The target was lactoylglutathione lyase, an enzyme of methylglyoxal detoxification. Its binding site comprised a helix, the largely hydrophobic loop that follows it, and a neighbouring patch rich in charged residues.

Target sequence: MVNGVHAMLYSRDADATRAFFRDILGWRGVDAGEGWVICAMPPSELASHPTEDRTSTEIYLMCDDIGRTLKELEGKGVKVVRPVADRGWGLAAGIEVPGFGEMGLYEPRHPTAIG

Starting minibinder, 94 residues: GKKKETEILIDIKKKNNKLSGFVYLAEYDEEGDYDYSIYYFESDEKDLDNFAKKLVDYVVSSEEFSKFGISKELLKEFVDKAKNSPYGENFILN

In silico complex, binder last:
Amino acid sequence: MVNGVHAMLYSRDADATRAFFRDILGWRGVDAGEGWVICAMPPSELASHPTEDRTSTEIYLMCDDIGRTLKELEGKGVKVVRPVADRGWGLAAGIEVPGFGEMGLYEPRHPTAIG
Amino acid sequence: GKKKETEILIDIKKKNNKLSGFVYLAEYDEEGDYDYSIYYFESDEKDLDNFAKKLVDYVVSSEEFSKFGISKELLKEFVDKAKNSPYGENFILN
Repeated sequence: MVNGVHAMLYSRDADATRAFFRDILGWRGVDAGEGWVICAMPPSELASHPTEDRTSTEIYLMCDDIGRTLKELEGKGVKVVRPVADRGWGLAAGIEVPGFGEMGLYEPRHPTAIG
Repeated sequence: GKKKETEILIDIKKKNNKLSGFVYLAEYDEEGDYDYSIYYFESDEKDLDNFAKKLVDYVVSSEEFSKFGISKELLKEFVDKAKNSPYGENFILN
């Protein structure tokens, strides 16, 4: 049966994107050859939301405290590119991921599957 | 002068016998460009009113704070409203 998820980010600078997750976020990684770093993701959850438009996939990074997290990321040179807002389901912002672009980051204000 | 909109988000929490305060200030110009400041402050202070005063003092001590055109008195008013909110508060100034 399905026992894992492998998420792929297509970026304009794959080395910079890989370094962001490994070095800025501190995720554990393995080198699958010639700098193809694959990171273990922290616990994750999947949700489905209705759309009348094209089907799509979106990744939000999650944190326990967006204020502390954004302050720490700022100290590591990470920019906020979509302002912090209360979305009802959480406090959310967009951060710049080098080589990739904006990625969502939020502190959930909903029950979570990952505890 | 330029027309500016300032958004203020304030979130005050209690967790693990500590109080923490998050203040996010964003200022937009007429072209939609924006500048922002992030304030995060933790304290062993147990009294919520005393914590609110410390948070205000922390934020206003920053040189960046003066850029947003917010008085200390107004910030205190916003913090006082937010301290009792479980989900934070958002304020908009034009």

The binder met this site mainly through three strands. On the first, L9 lay against target V84, A85 and L91, while D11 and K13 faced the charged patch of target D65, E107 and R109. On the second, F22 and Y24 spanned target I66, G67, P83 and V84. The third ran from the target loop around V80 to the helix around K71. All structures and binding effects described here were computed, and none was measured.

## Mutant 1: K15R

Predicted binding held with K15R. The lysine, on the binder's first strand, had no stable contact with the target. Arginine formed a salt bridge with target D65 but also came near the positive charge of target R68, so attraction and repulsion may have cancelled. The starting design remained the current lead.

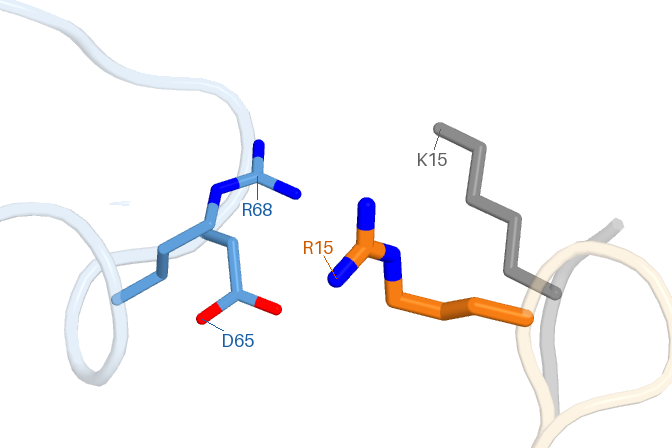
The K15R swap beside target D65 and R68, with the old side chain in gray, the new one in orange and target residues in blue. Each close-up shows one of several predicted models, with close polar atoms joined by dashes; the text follows the consensus of the predictions, so the two can differ.

## Mutant 2: Y40L

With Y40L in place, modelled binding fell sharply. On the third strand, the tyrosine had rested against G67, R68 and K71 of the target helix. The mutant could not be placed reliably on the target and was dropped. Glycine leaves a flat spot on a helix, which a broad ring probably covered better than a shorter, branched leucine could.

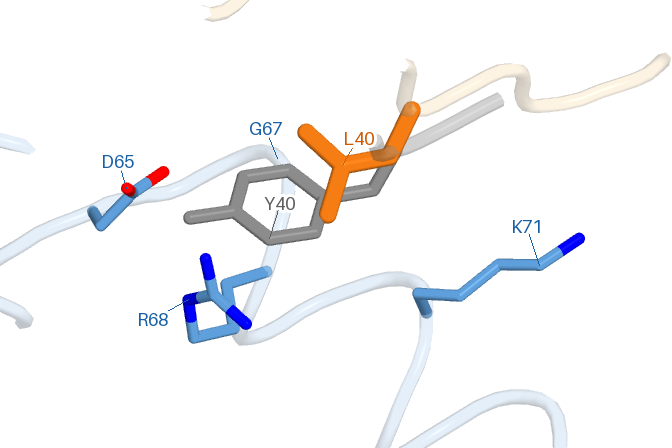
The Y40L swap with target D65, G67, R68 and K71.

## Mutant 3: D11L

The D11L mutant's affinity was estimated to be close to that of the current lead, and the swap was not kept. The first-strand aspartate had touched target L91 and paired with R109, while sitting near the negative charge of target E107. Leucine only grazed L91 and R109, and binder L9 lost contact with target A85 and L91. Relief of charge repulsion may have offset these losses.

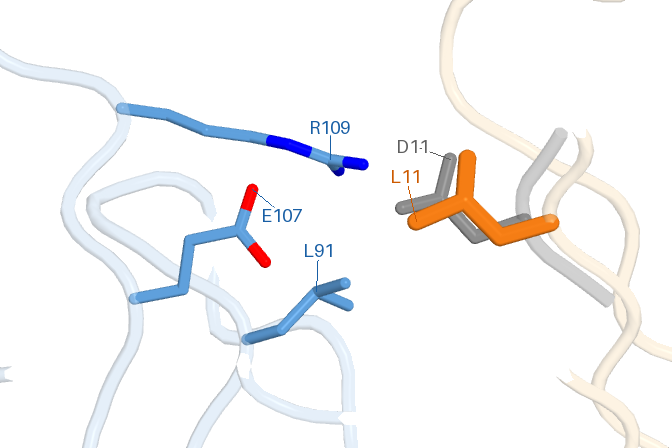
The D11L swap with target L91, E107 and R109.

## Mutant 4: F22L

Binding was predicted to worsen with F22L. The second-strand phenylalanine had contacted target I66, G67 and V84, whereas leucine reached only G67. Backbone hydrogen bonds from binder loop residues 86 to 88 also rearranged, and binder L9 left target L91. The smaller side chain probably could not span the gap between the target's helix and loop, and the lead kept F22.

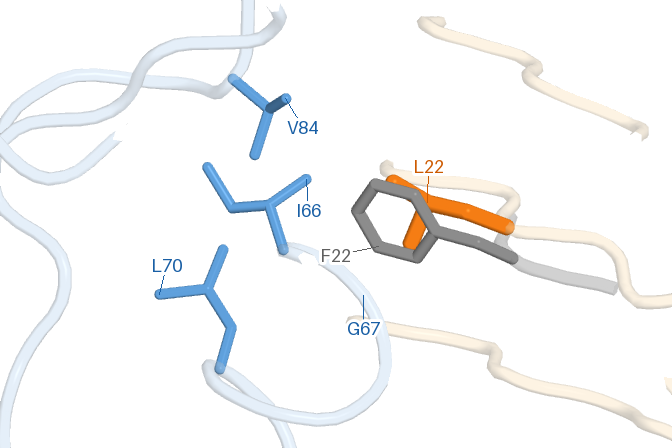
The F22L swap with target I66, G67, L70 and V84.

## Mutant 5: Y87D

With Y87D in place, computed binding fell, and the mutant was set aside. The tyrosine, in a binder loop, had leaned on target R109 and hydrogen-bonded to it through its own backbone. Aspartate could in principle pair with arginine, but it made no lasting contact. A large ring may have helped to hold this loop in position.

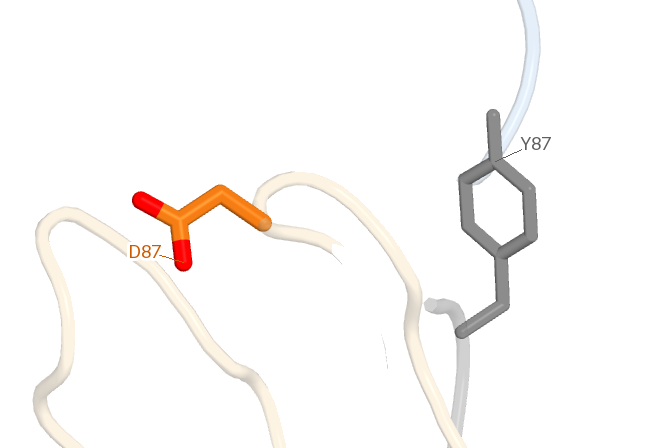
The Y87D swap, with the old binder laid onto the new pose and no target residue close enough to be drawn.

## Mutant 6: Y24M

The Y24M mutant's affinity was estimated to be far lower than that of the current lead. The second-strand tyrosine had covered P83 and V84 in the target loop, and with methionine no dependable binding arrangement emerged. Aromatic rings stack well on proline, and a flexible chain was probably a poor substitute for that flat face. The swap was discarded.

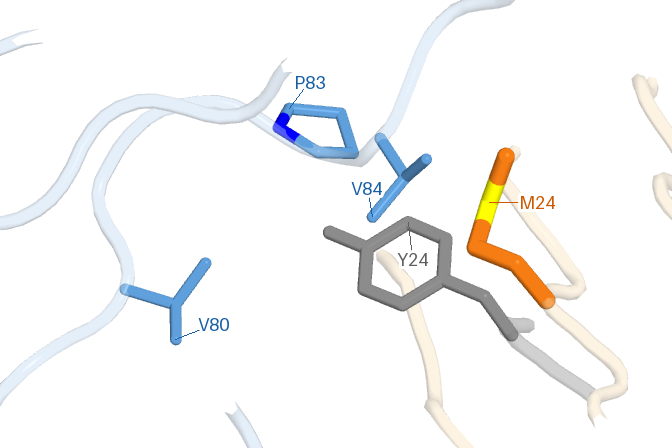
The Y24M swap with target V80, P83 and V84.

## Mutant 7: S20K

Modelled binding held with S20K, leaving the lead unchanged. The second-strand serine had only brushed target D65, while lysine formed a salt bridge with it. Binder K15 gained a hydrogen bond to the backbone of target D64 and binder I38 reached target E74, but the backbone of binder Y87 lost its bond to target R109. Exposed salt bridges often add little because water competes for the charges, which may have applied here.

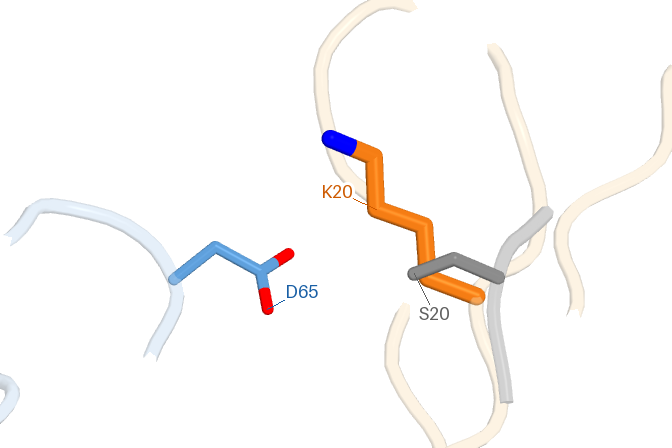
The S20K swap with target D65.

## Mutant 8: G88A

With G88A in place, predicted binding rose. The glycine, in a binder loop, had scarcely reached target R109, whereas alanine settled against target L91. Binder K15 gained a hydrogen bond to the backbone of target D64, although binder L9 lost target L91 and binder Y87 lost its backbone bond to target R109. The added methyl group probably supplied useful hydrophobic contact and may have stiffened the loop. This mutant became the current lead.

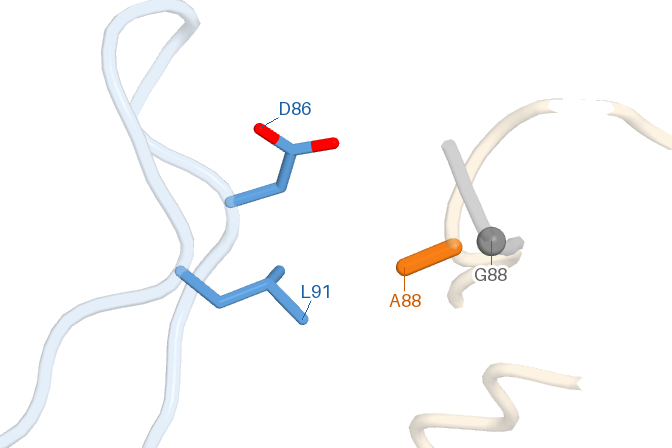
The G88A swap with target D86 and L91.

## Mutant 9: N17G

The N17G mutant's estimated affinity was close to that of the current lead, which now carried G88A. Neither asparagine nor glycine at this binder loop position engaged the target consistently, which probably explains why removing the side chain mattered so little. The swap was not carried forward.

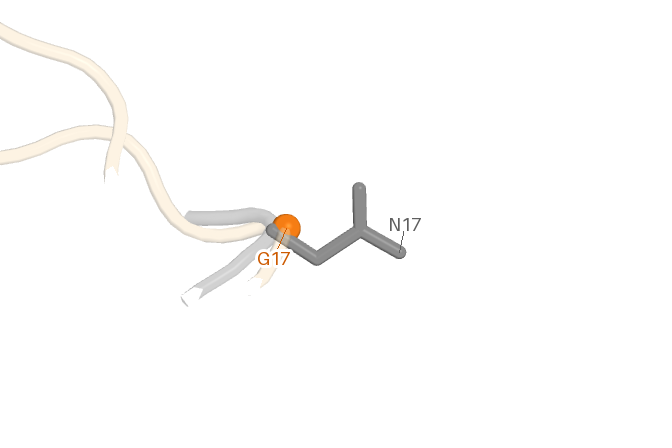
The N17G swap, with no target residue near enough to be drawn.

## Mutant 10: F22L with G88A present

Computed binding worsened when F22L was made in the G88A lead. Here the phenylalanine had touched target G67 and V84, and leucine again retained only G67. Binder Y40 also lost contact with target K71. The matching result in both backgrounds suggested that the ring's reach to V84 mattered, and F22 stayed.

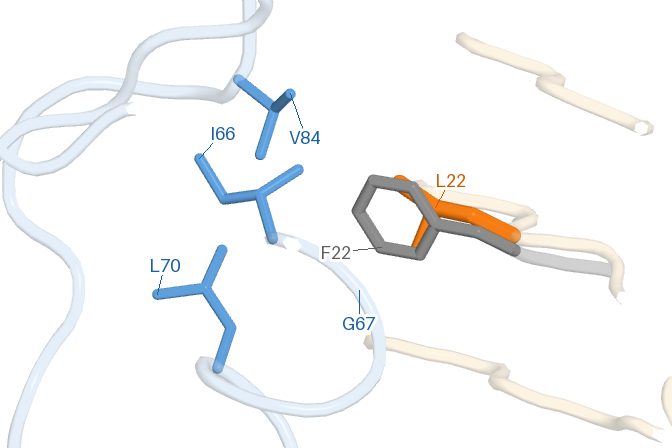
The F22L swap among target I66, G67, L70 and V84.

## Mutant 11: Y34E

With Y34E in place, predicted binding stayed level, and the swap was not adopted. In the current lead, this third-strand tyrosine contacted only target P83. Glutamate preserved that contact, and binder Y24 gained one with target V80. The tyrosine apparently offered little that the carbon stem of glutamate could not replace.

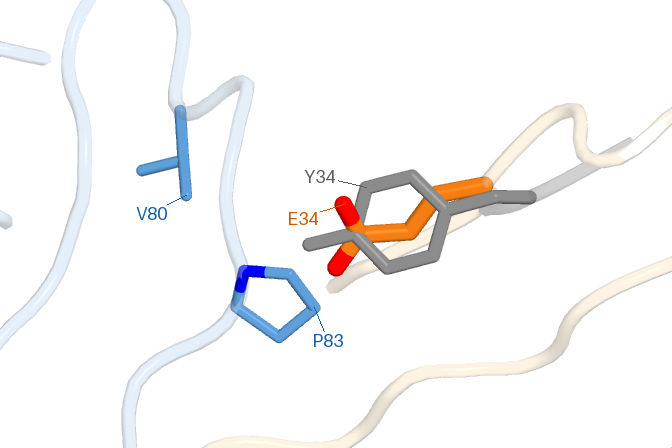
The Y34E swap with target V80 and P83.

## Mutant 12: K15I

The K15I mutant's affinity was estimated to be lower than that of the current lead, so lysine was retained. In this background it donated a hydrogen bond to the backbone of target D64. Isoleucine gave that up and put a nonpolar group against target D65. Together with the tolerated arginine, this suggested that the acidic edge of the site suited a long, positively charged hydrogen-bond donor.

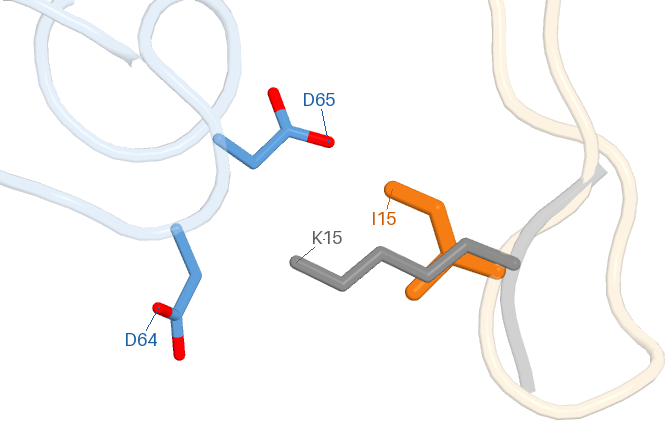
The K15I swap with target D64 and D65.

## Mutant 13: Y87F

Binding was predicted to hold with Y87F, and the lead did not change. With A88 beside it, the loop tyrosine no longer had a persistent target contact, and phenylalanine made none either. Binder K15 lost its bond to the backbone of target D64 at no evident cost, so that bond alone was unlikely to explain the K15I result.

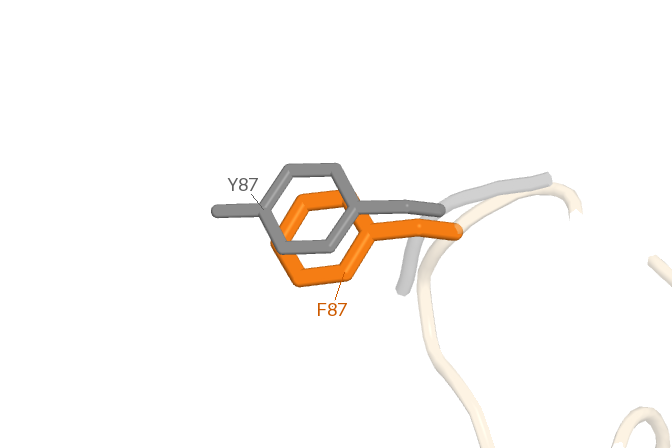
The Y87F swap, with no target residue within drawing range.

## Mutant 14: D11N

With D11N in place, modelled binding stayed level. Asparagine remained against target L91 but lost both the salt bridge to target R109 and the repulsion from target E107. The bond from binder K15 to target D64 also disappeared. As with leucine, removing the charge seemed to surrender a benefit and a penalty of similar size. The lead kept D11.

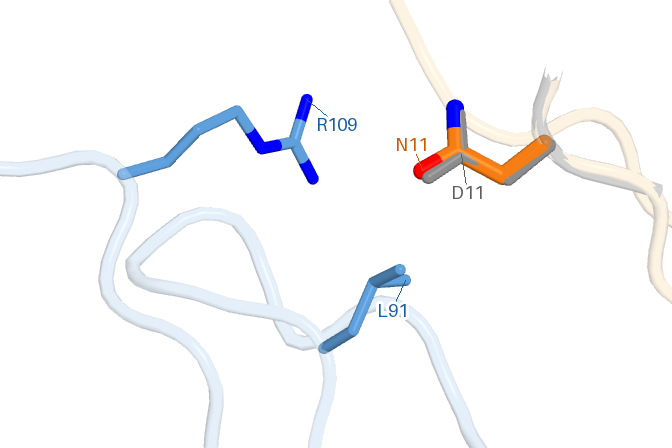
The D11N swap with target L91 and R109.

## Mutant 15: Y24F

The Y24F mutant's affinity was estimated to be higher than that of the current lead. Phenylalanine kept the tyrosine's contacts with target P83 and V84 and added target V80. Given the methionine result, the ring appeared to be the important feature, and removing its hydroxyl probably let it fit this hydrophobic loop more closely. Y24F joined G88A in the lead.

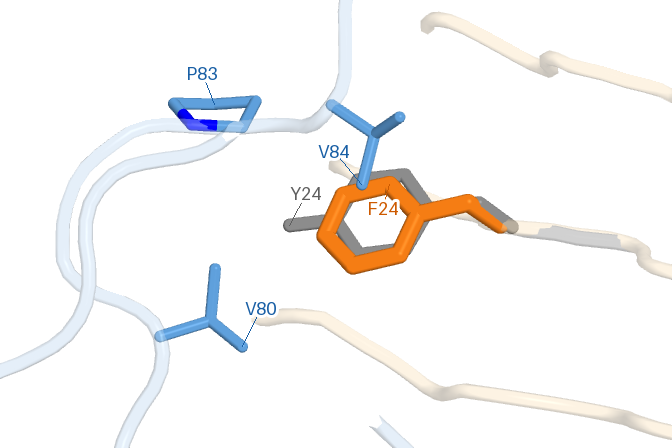
The Y24F swap with target V80, P83 and V84.

## Mutant 16: Y34F

Predicted binding improved with Y34F, which was carried forward with G88A and Y24F. Where the third-strand tyrosine had touched only target P83, phenylalanine lay along V81, R82 and P83. Tyrosine and glutamate both have polar tips and had fared alike, so a wholly nonpolar ring may have been easier to bury against this stretch of loop.

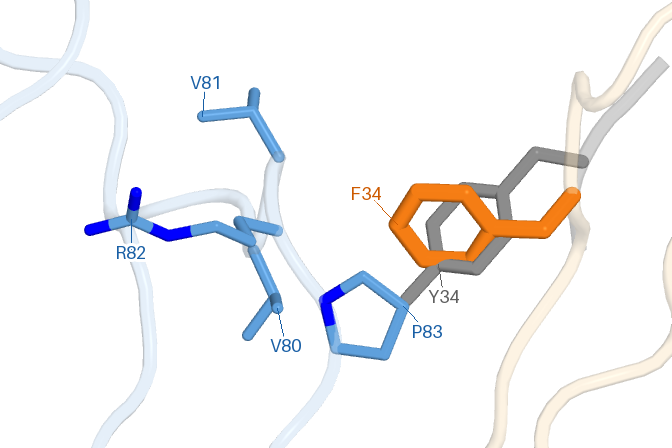
The Y34F swap with target V80, V81, R82 and P83.

## Mutant 17: F22K

With F22K in place, computed binding fell steeply, and the swap was rejected. The phenylalanine had been seated against target I66, G67 and V84. Lysine instead lay against target D65 and G67 and formed salt bridges with D65 and E107. Binder K13 lost its own bridge to D65, and binder F24 shifted from target V80 and P83 to G67. The new charge pairs apparently competed with an existing one and could not repay the lost hydrophobic packing.

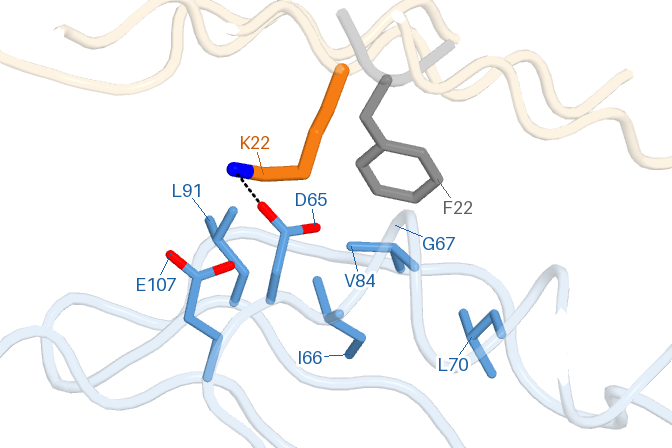
The F22K swap with target D65, I66, G67, L70, V84, L91 and E107.

## Final design and the target's preferences

The best design carried Y24F, Y34F and G88A. It was predicted to bind far better than the starting design, and its interface was modelled with confidence.

Final sequence: GKKKETEILIDIKKKNNKLSGFVFLAEYDEEGDFDYSIYYFESDEKDLDNFAKKLVDYVVSSEEFSKFGISKELLKEFVDKAKNSPYAENFILN

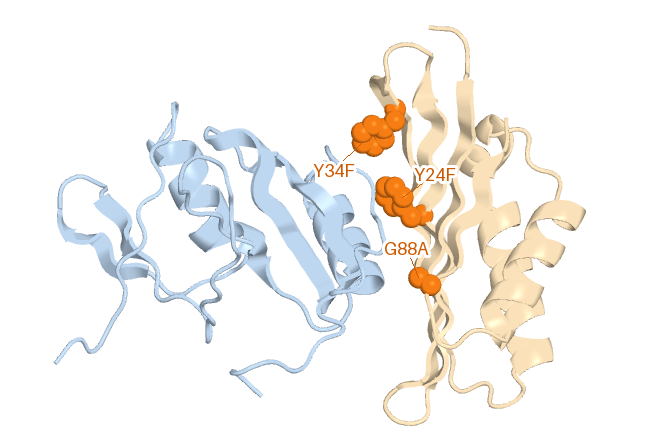
The final complex, with the target in pale blue, the binder in pale orange and the side chains that differ from the start as orange spheres.

The predictions favored an aromatic binder face across the target's helix and loop. Binder Y40 covered the helix around G67, F22 linked it to target V84, and F24 and F34 lay along the loop around target P83. Phenylalanine was preferred to tyrosine at binder positions 24 and 34, and alanine to glycine at 88, beside target L91. Binder L9, K13, A26, Y28, Y36 and I38 completed the interface but were not varied.

At the rim, the predictions favored lysine or arginine at binder position 15 and tolerated losing the charge at 11, while added salt bridges at 15 or 20 brought no clear gain. They argued against isoleucine at 15 and aspartate at 87. Most strongly, they argued against giving up the rings at 22, 24 and 40, whether for a nonaromatic hydrophobic side chain or, at 22, a charged one.